Mutating a nanobody against a DUF2188 domain-containing protein

The target is a DUF2188 domain-containing protein from Desulfovibrionaceae.

Target sequence: MAESVTESYKGQTIKLTPKDEKCSNWALTLLDSEGNEWQHVPMAGDTKEAALERGRQMIDHEEARTK

Starting nanobody, numbered sequentially along the chain: QVQLQESGGGLVMTGGSLRLSCAVSGRTDSLDSMAWFRQAPGKEREFVSGMTLSDDSTYSADSVKDRFTISRDKTKNTVYLQMNSLKPEDTAVYYCAADDFPLNIILVTPNWYDYWGQGTQVTVSS

A model of the two together, with the target as the first chain:
Amino acid sequence: MAESVTESYKGQTIKLTPKDEKCSNWALTLLDSEGNEWQHVPMAGDTKEAALERGRQMIDHEEARTK
Amino acid sequence: QVQLQESGGGLVMTGGSLRLSCAVSGRTDSLDSMAWFRQAPGKEREFVSGMTLSDDSTYSADSVKDRFTISRDKTKNTVYLQMNSLKPEDTAVYYCAADDFPLNIILVTPNWYDYWGQGTQVTVSS
């Protein structure tokens, strides 16, 4: 059974959703501090850990460029 | 330092085909991903199709995935969008976009991309 995963990171939420029952890839959704979606990556990684790390990198990158 | 220029747009009848080109110049070796977006009058820019440049993985929006194909020619630094079975609702200005942050993923959100072309008009008539 594939399950969605969430992590709080720097006041935002990283939500990972498996693309199939075998979790062969993970979709990534980033929610800001108000709960609004601002990014979606349909195929963010072939492991939960890789997709999660990409979510962290995206948040760090956006922080650096949006100030 | 990266310039994108679209071409290949035009007027086509419903059911027809077009191939758009996006010529890439400048520091092309720094790019991680490229995508096509489109914008119809009065609507927001929406994702059409994208690819990672490291392994040529592709992803297309559900509305076009059976009709549009993104590809590239590495020797010409050009990315293509092959559009088949065109419909009037495909009428829009089509933009190519590029990102240089090395995540090896395709983003569907236009505000992620820092480099944009000027756009090319595609009009599909009945």

All structures and outcomes here are computed predictions, untested by experiment.

We began with Leu107→Tyr in the nanobody's CDR3, which probably bound tighter than the starting design. The start had no reliable placement on the target, whereas the tyrosine lay against the target's Gln39, Val41 and Met58. Its broad ring may have helped the loop settle, and this became the running best.

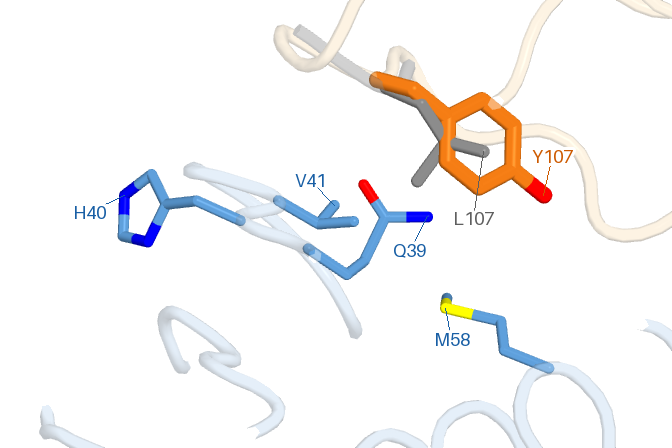
Leu107→Tyr with target Gln39, His40, Val41 and Met58, showing the old side chain in gray, the new in orange and the target in blue. Throughout, dashed lines are the polar contacts of just the one model drawn; the discussion ignores those that don't recur across predictions.

For the Asn104→Asp and Val108→Thr variant, we expected stronger binding than the running best's. Position 104 only grazed target Arg54, before and after. Thr108 kept valine's backbone pairing with target His40 and its contact with Pro42, trading packing against His40 for another hydrogen bond to that backbone. A hydroxyl plausibly suits this exposed strand, though neither mutation was tested alone. Both were carried forward.

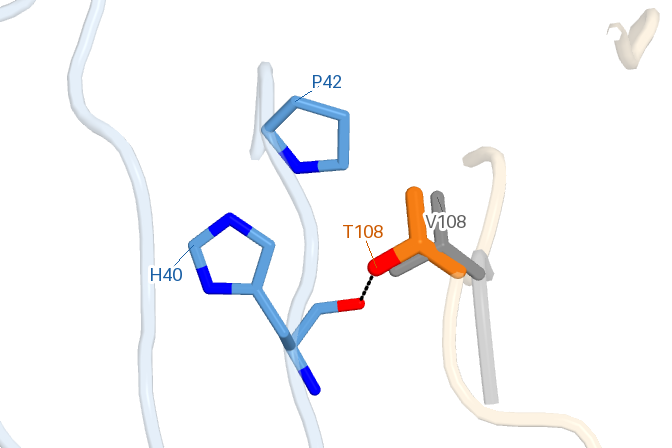
Val108→Thr with target His40 and Pro42.

With Phe101→Leu and Ile105→Ala, predicted affinity fell. Phe101 had rested on the target's helix at Gln57 and His61, where leucine made no lasting contact. Ile105 had touched target Val41 and Arg54, but alanine met Gln39 instead as the whole nanobody shifted. Smaller side chains may have let it slide, and we dropped the pair.

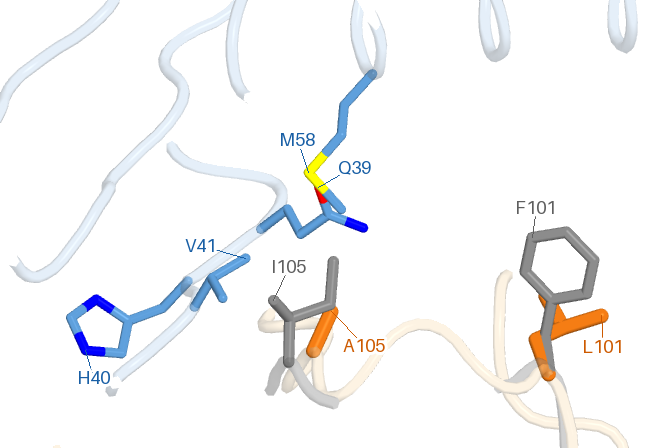
Ile105→Ala and Phe101→Leu with target Gln39, His40, Val41 and Met58, the old binder laid onto the new pose.

Round four brought Leu103→Asp, probably far looser than the running best. Leu103 had nestled against target Arg54, Gln57 and Met58, with its backbone hydrogen-bonded to Arg54. The variant found no dependable position. Despite the nearby arginine, this spot seems to favor a hydrophobic side chain over a negative charge.

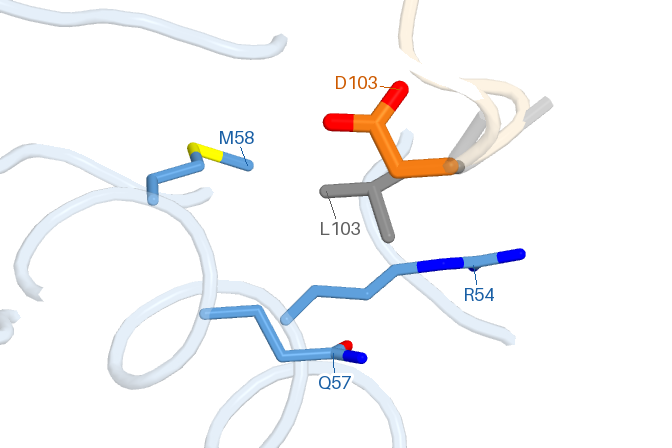
Leu103→Asp laid onto the earlier pose, with target Arg54, Gln57 and Met58.

For Leu103→Gly with Asp114→Asn, we expected much weaker binding. Glycine removed the side chain that had covered target Met58, and asparagine removed the charge that had formed a salt bridge with target Arg65. The docking became uncertain, and this round could not separate the two losses.

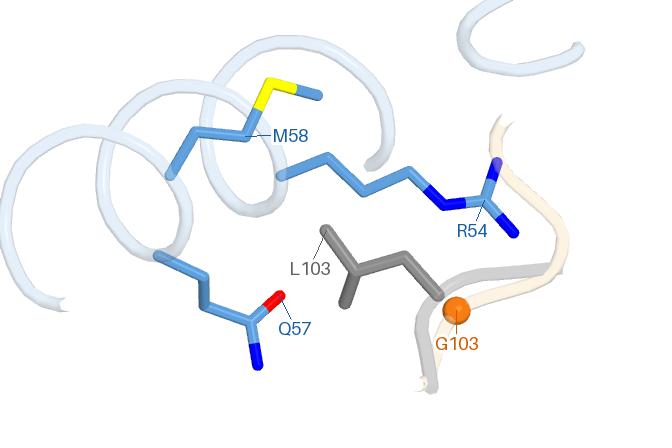
Leu103→Gly laid onto the earlier pose, with target Arg54, Gln57 and Met58.

With Leu103→Arg and Tyr107→Leu, modelled affinity dropped steeply, and no clear binding position remained. Arginine put a positive charge where leucine had touched target Arg54, while position 107 gave up its ring against target Val41 and Met58 and returned to the starting residue. Either could have been responsible.

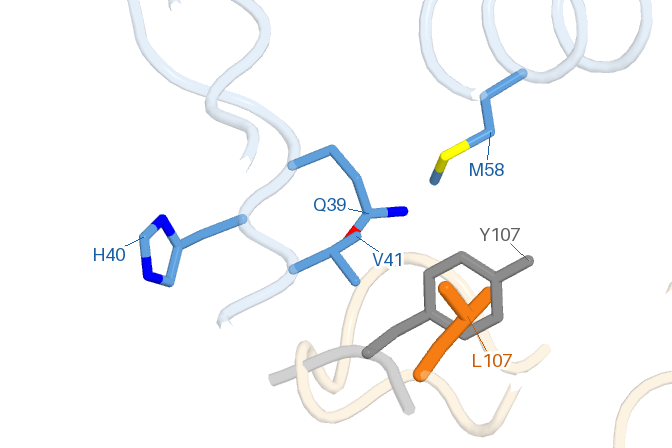
Tyr107→Leu with target Gln39, His40, Val41 and Met58.

Next came Phe101→Leu by itself, probably far looser than the running best. Without the ring on target Gln57 and His61, the nanobody could not be placed reliably, suggesting that a flat aromatic face matters here. The contacts did not explain why the same mutation had cost less alongside Ile105→Ala.

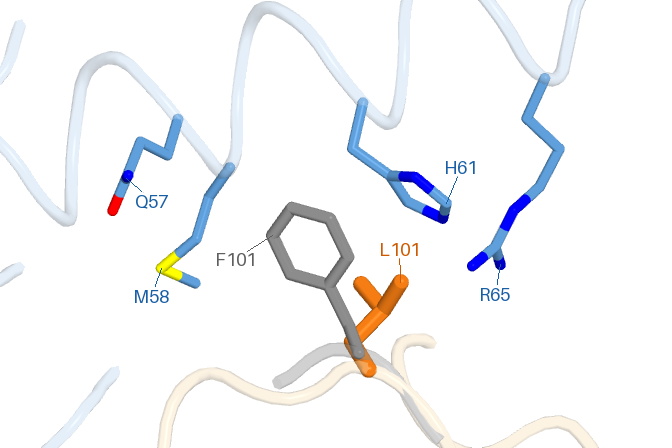
Phe101→Leu with target Gln57, Met58, His61 and Arg65.

For Phe101→His with Ile106→Glu, we again expected much weaker binding. Histidine offered the target's helix a smaller, more polar ring, and glutamate added charge where isoleucine had only brushed target His40, Val41 and Pro42. No convincing complex emerged, and either mutation may have contributed.

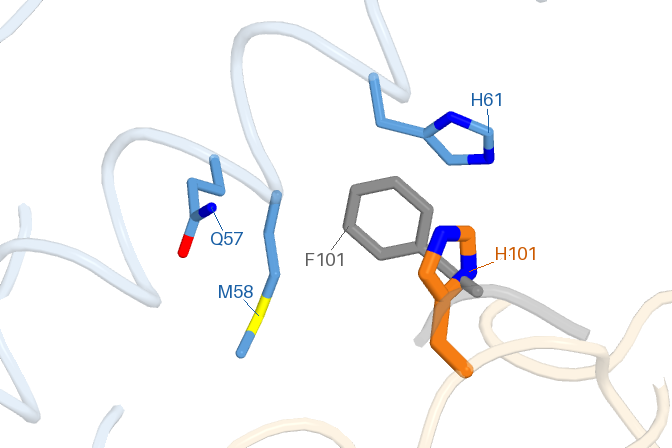
Phe101→His laid onto the earlier pose, with target Gln57, Met58 and His61.

With Trp112→Thr, predicted affinity fell sharply. The tryptophan had spanned Trp38 and Gln39 on the target's strand and Met58 and His61 on its helix. Threonine is presumably too small to bridge those surfaces, and the variant had no settled position.

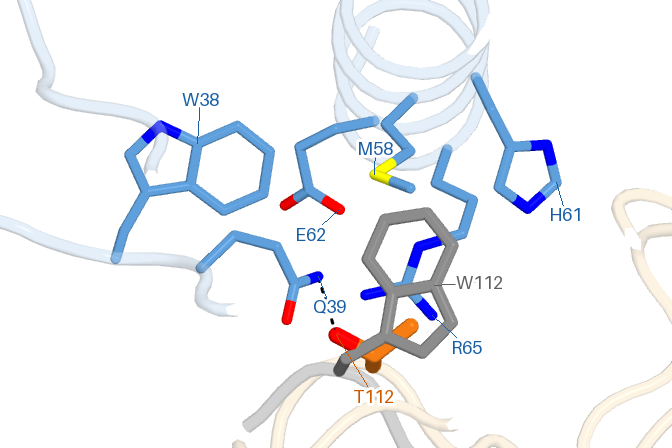
Trp112→Thr with target Trp38, Gln39, Met58, His61, Glu62 and Arg65.

Round ten paired Thr108→Pro with Trp112→Leu, probably far looser than the running best. Proline has neither the backbone NH nor the hydroxyl that threonine could offer target His40, and leucine covers less of the strand and helix than tryptophan. Both were plausible reasons why the docking became unreliable.

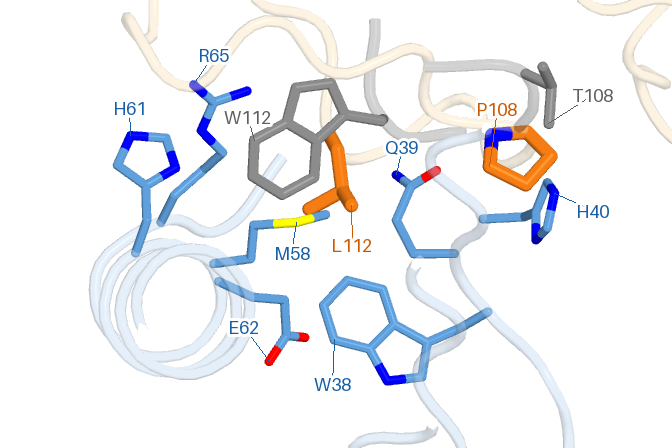
Trp112→Leu and Thr108→Pro with target Trp38, Gln39, His40, Met58 and His61.

For Tyr107→Asn with Thr108→Ser, we expected binding on par with the running best's. Ser108 preserved threonine's contacts with target His40 and Pro42. Asn107 stayed against target Val41, left Met58 and hydrogen-bonded to Gln39, while the nanobody's Ile105 picked up Met58. The tyrosine ring therefore looked replaceable, but we kept the running best.

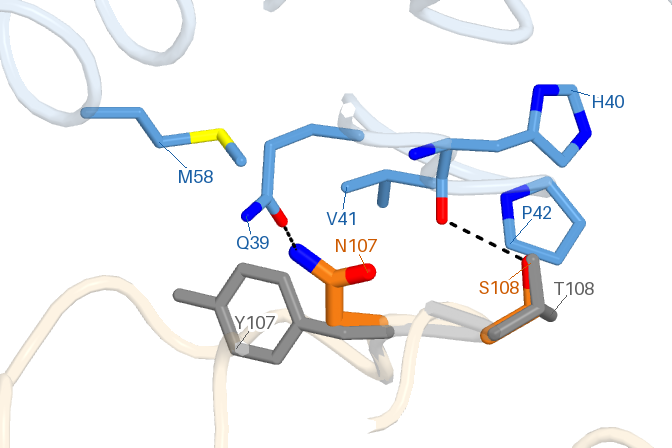
Tyr107→Asn and Thr108→Ser with target Gln39, His40, Val41, Pro42 and Met58.

With Leu103→Ser and Ile105→Thr, computed affinity dropped a long way. The original pair had covered target Val41, Arg54, Gln57 and Met58. Small hydroxyl-bearing side chains probably suit that partly greasy patch poorly, and the nanobody lost its defined placement.

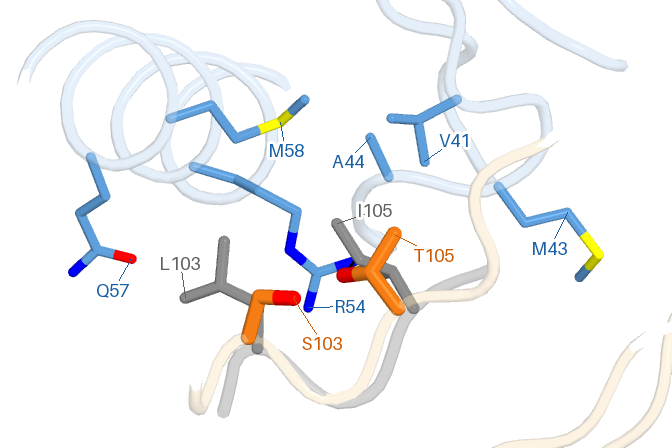
Ile105→Thr and Leu103→Ser with target Val41, Arg54, Gln57 and Met58.

Then came Leu103→Arg with Thr109→Ile, probably far looser than the running best. Thr109 had lain along target Gln39 and His40, hydrogen-bonding to Gln39, which an isoleucine side chain cannot do. No trustworthy arrangement remained, but since Leu103 was also gone, this said little about position 109 alone.

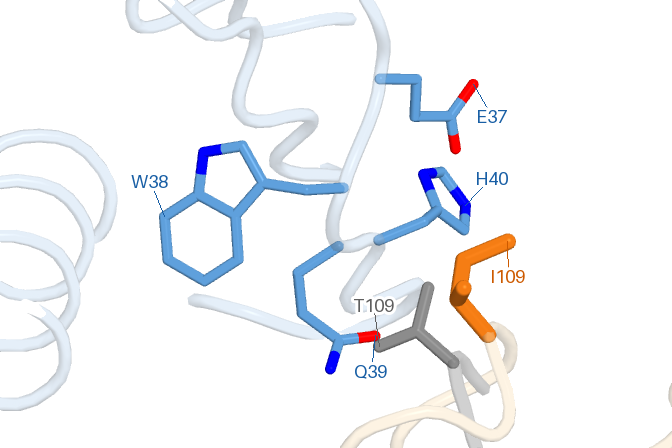
Thr109→Ile with target Glu37, Trp38, Gln39 and His40.

For Phe101→Thr with Trp112→Gly, we expected much weaker binding. Both aromatic rings that had met target His61 were removed, and the model could not seat the nanobody with any certainty. That fitted the earlier single mutations at each position.

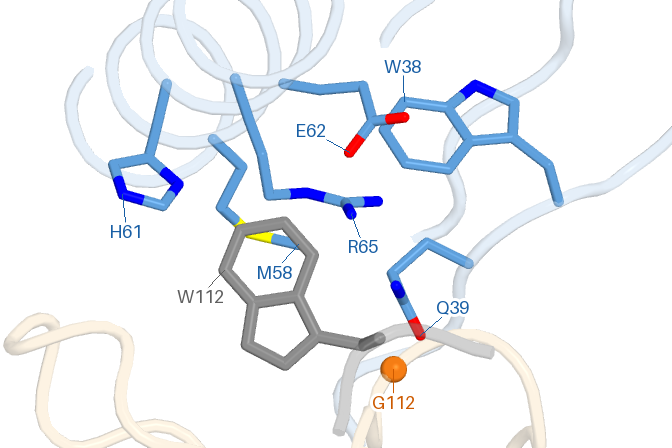
Trp112→Gly with target Trp38, Gln39, Met58, His61, Glu62 and Arg65.

With Tyr107→Ser, predicted affinity rose. Serine exchanged the ring's packing on target Gln39, Val41 and Met58 for a hydrogen bond to Gln39. The nanobody's Ile105 reached Met58, its Asn111 bonded to Gln39, and its Thr109 switched its hydrogen bond from Gln39 to the His40 backbone, though its Leu103 stopped packing against Arg54. A small polar residue may have let the loop fit the strand better. This became the running best.

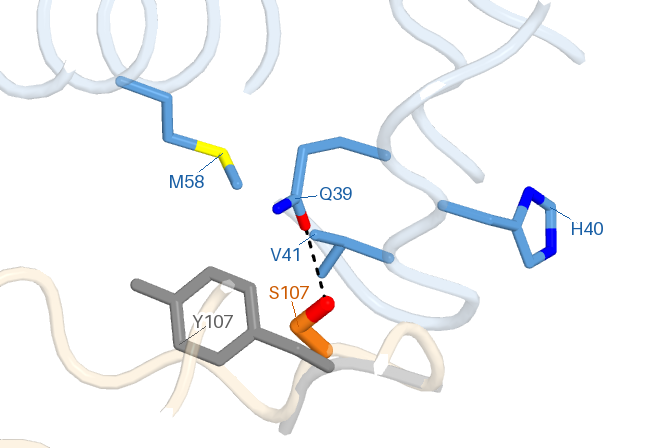
Tyr107→Ser with target Gln39, His40, Val41 and Met58.

Round sixteen combined Asp55→Arg in CDR2 with Ile105→Val, probably looser than the running best. Position 55 made no persistent target contact in either form. Valine still touched target Val41 and Arg54 but fell short of Met58. That lost reach was the likelier cause, although the charge reversal could not be excluded, and we kept neither.

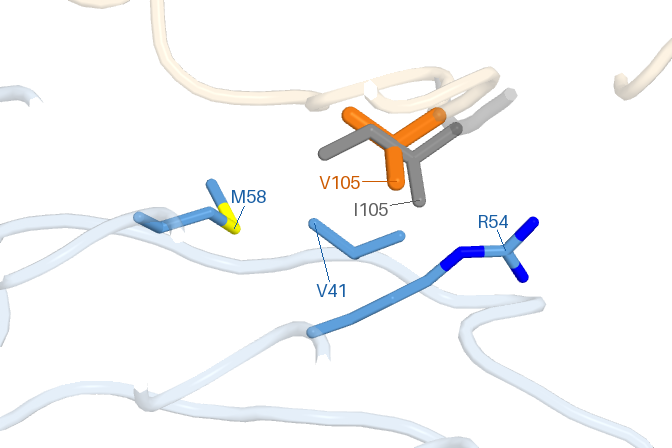
Ile105→Val with target Val41, Arg54 and Met58.

For Asp114→Thr, we expected binding about level with the running best's. The salt bridge to target Arg65 dwindled to a glancing contact at no clear cost. That suggested the bridge was dispensable, and that Leu103→Gly had been the larger problem in round five. Aspartate stayed.

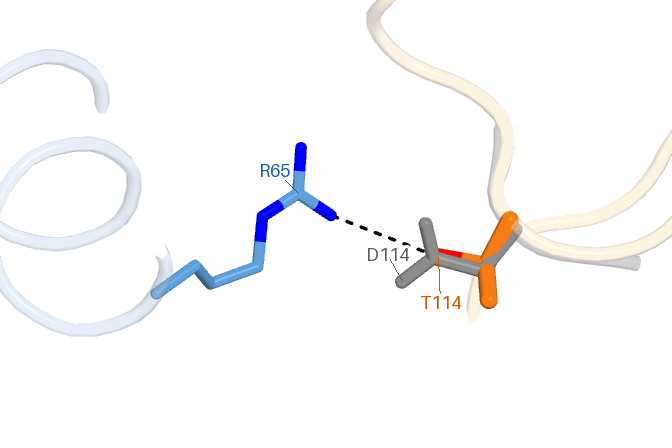
Asp114→Thr with target Arg65.

With Phe101→Tyr and Asn111→Tyr, modelled affinity rose. Tyr101 kept a ring against target His61 but lost Gln57. Tyr111 gave up asparagine's hydrogen bonds to target Gln39 and Arg65, instead lying against Trp38 and Glu62 and hydrogen-bonding to Glu62. Those new contacts were a plausible source of the gain, though the mutations came together. Both entered the running best.

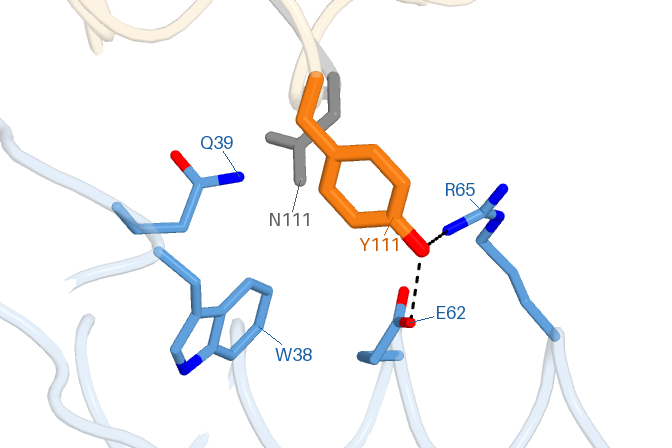
Asn111→Tyr with target Trp38, Gln39, Glu62 and Arg65.

We then tried Tyr111→Arg, probably looser than the running best. Arginine kept contact with target Trp38, formed a salt bridge with Glu62 and made a backbone hydrogen bond to Arg65, but no longer packed against Glu62. Tyrosine's rigid ring seems to serve better here than a complementary charge, so it stayed.

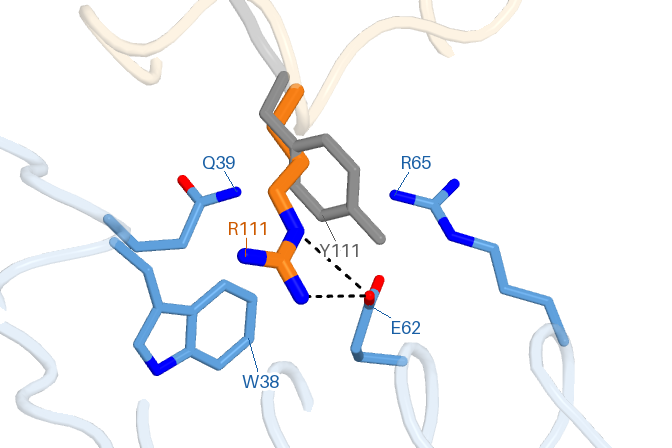
Tyr111→Arg with target Trp38, Gln39, Glu62 and Arg65.

The best design overall came from round eighteen, carrying Phe101→Tyr, Asn104→Asp, Leu107→Ser, Val108→Thr and Asn111→Tyr. It had a confidently modelled interface and was predicted to bind far better than the start.

Final sequence: QVQLQESGGGLVMTGGSLRLSCAVSGRTDSLDSMAWFRQAPGKEREFVSGMTLSDDSTYSADSVKDRFTISRDKTKNTVYLQMNSLKPEDTAVYYCAADDYPLDIISTTPYWYDYWGQGTQVTVSS

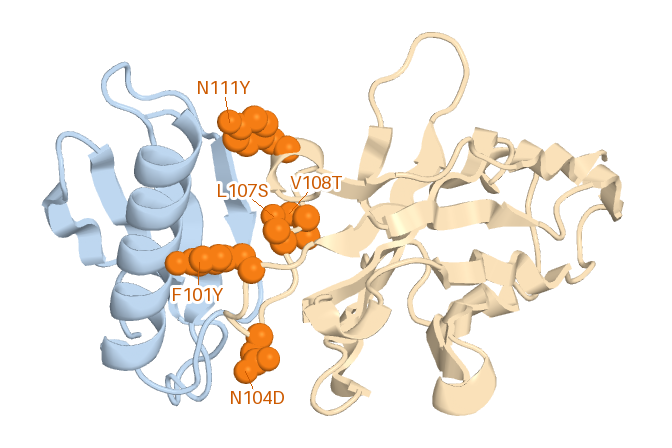
The final complex, with the target in pale blue, the binder in pale orange and side chains that differ from the start as orange spheres.

So what does this target want from a binder? The predictions favor a CDR3 that is hydrophobic toward the target's helix and polar along its strand. For the helix, that means phenylalanine or tyrosine at nanobody position 101 against target His61, leucine at 103 against Gln57 and Met58, isoleucine at 105 reaching from Val41 to Met58, and tryptophan at 112 spanning Gln39, Met58 and His61.

Along the strand, they favor serine at nanobody position 107, threonine or serine at 108 and threonine at 109, hydrogen-bonding to target Gln39 and the His40 backbone. Tyrosine at 111 suits target Trp38 and Glu62, and the nanobody's Tyr59 in CDR2, never varied, covers target Pro42 and Met43.

The predictions argue against shrinking the hydrophobic anchors, putting charge at 103 and, less certainly, putting proline at 108. Salt bridges appear to offer little: the one to target Arg65 could be lost without clear cost, and the one to Glu62 did not make up for a tyrosine.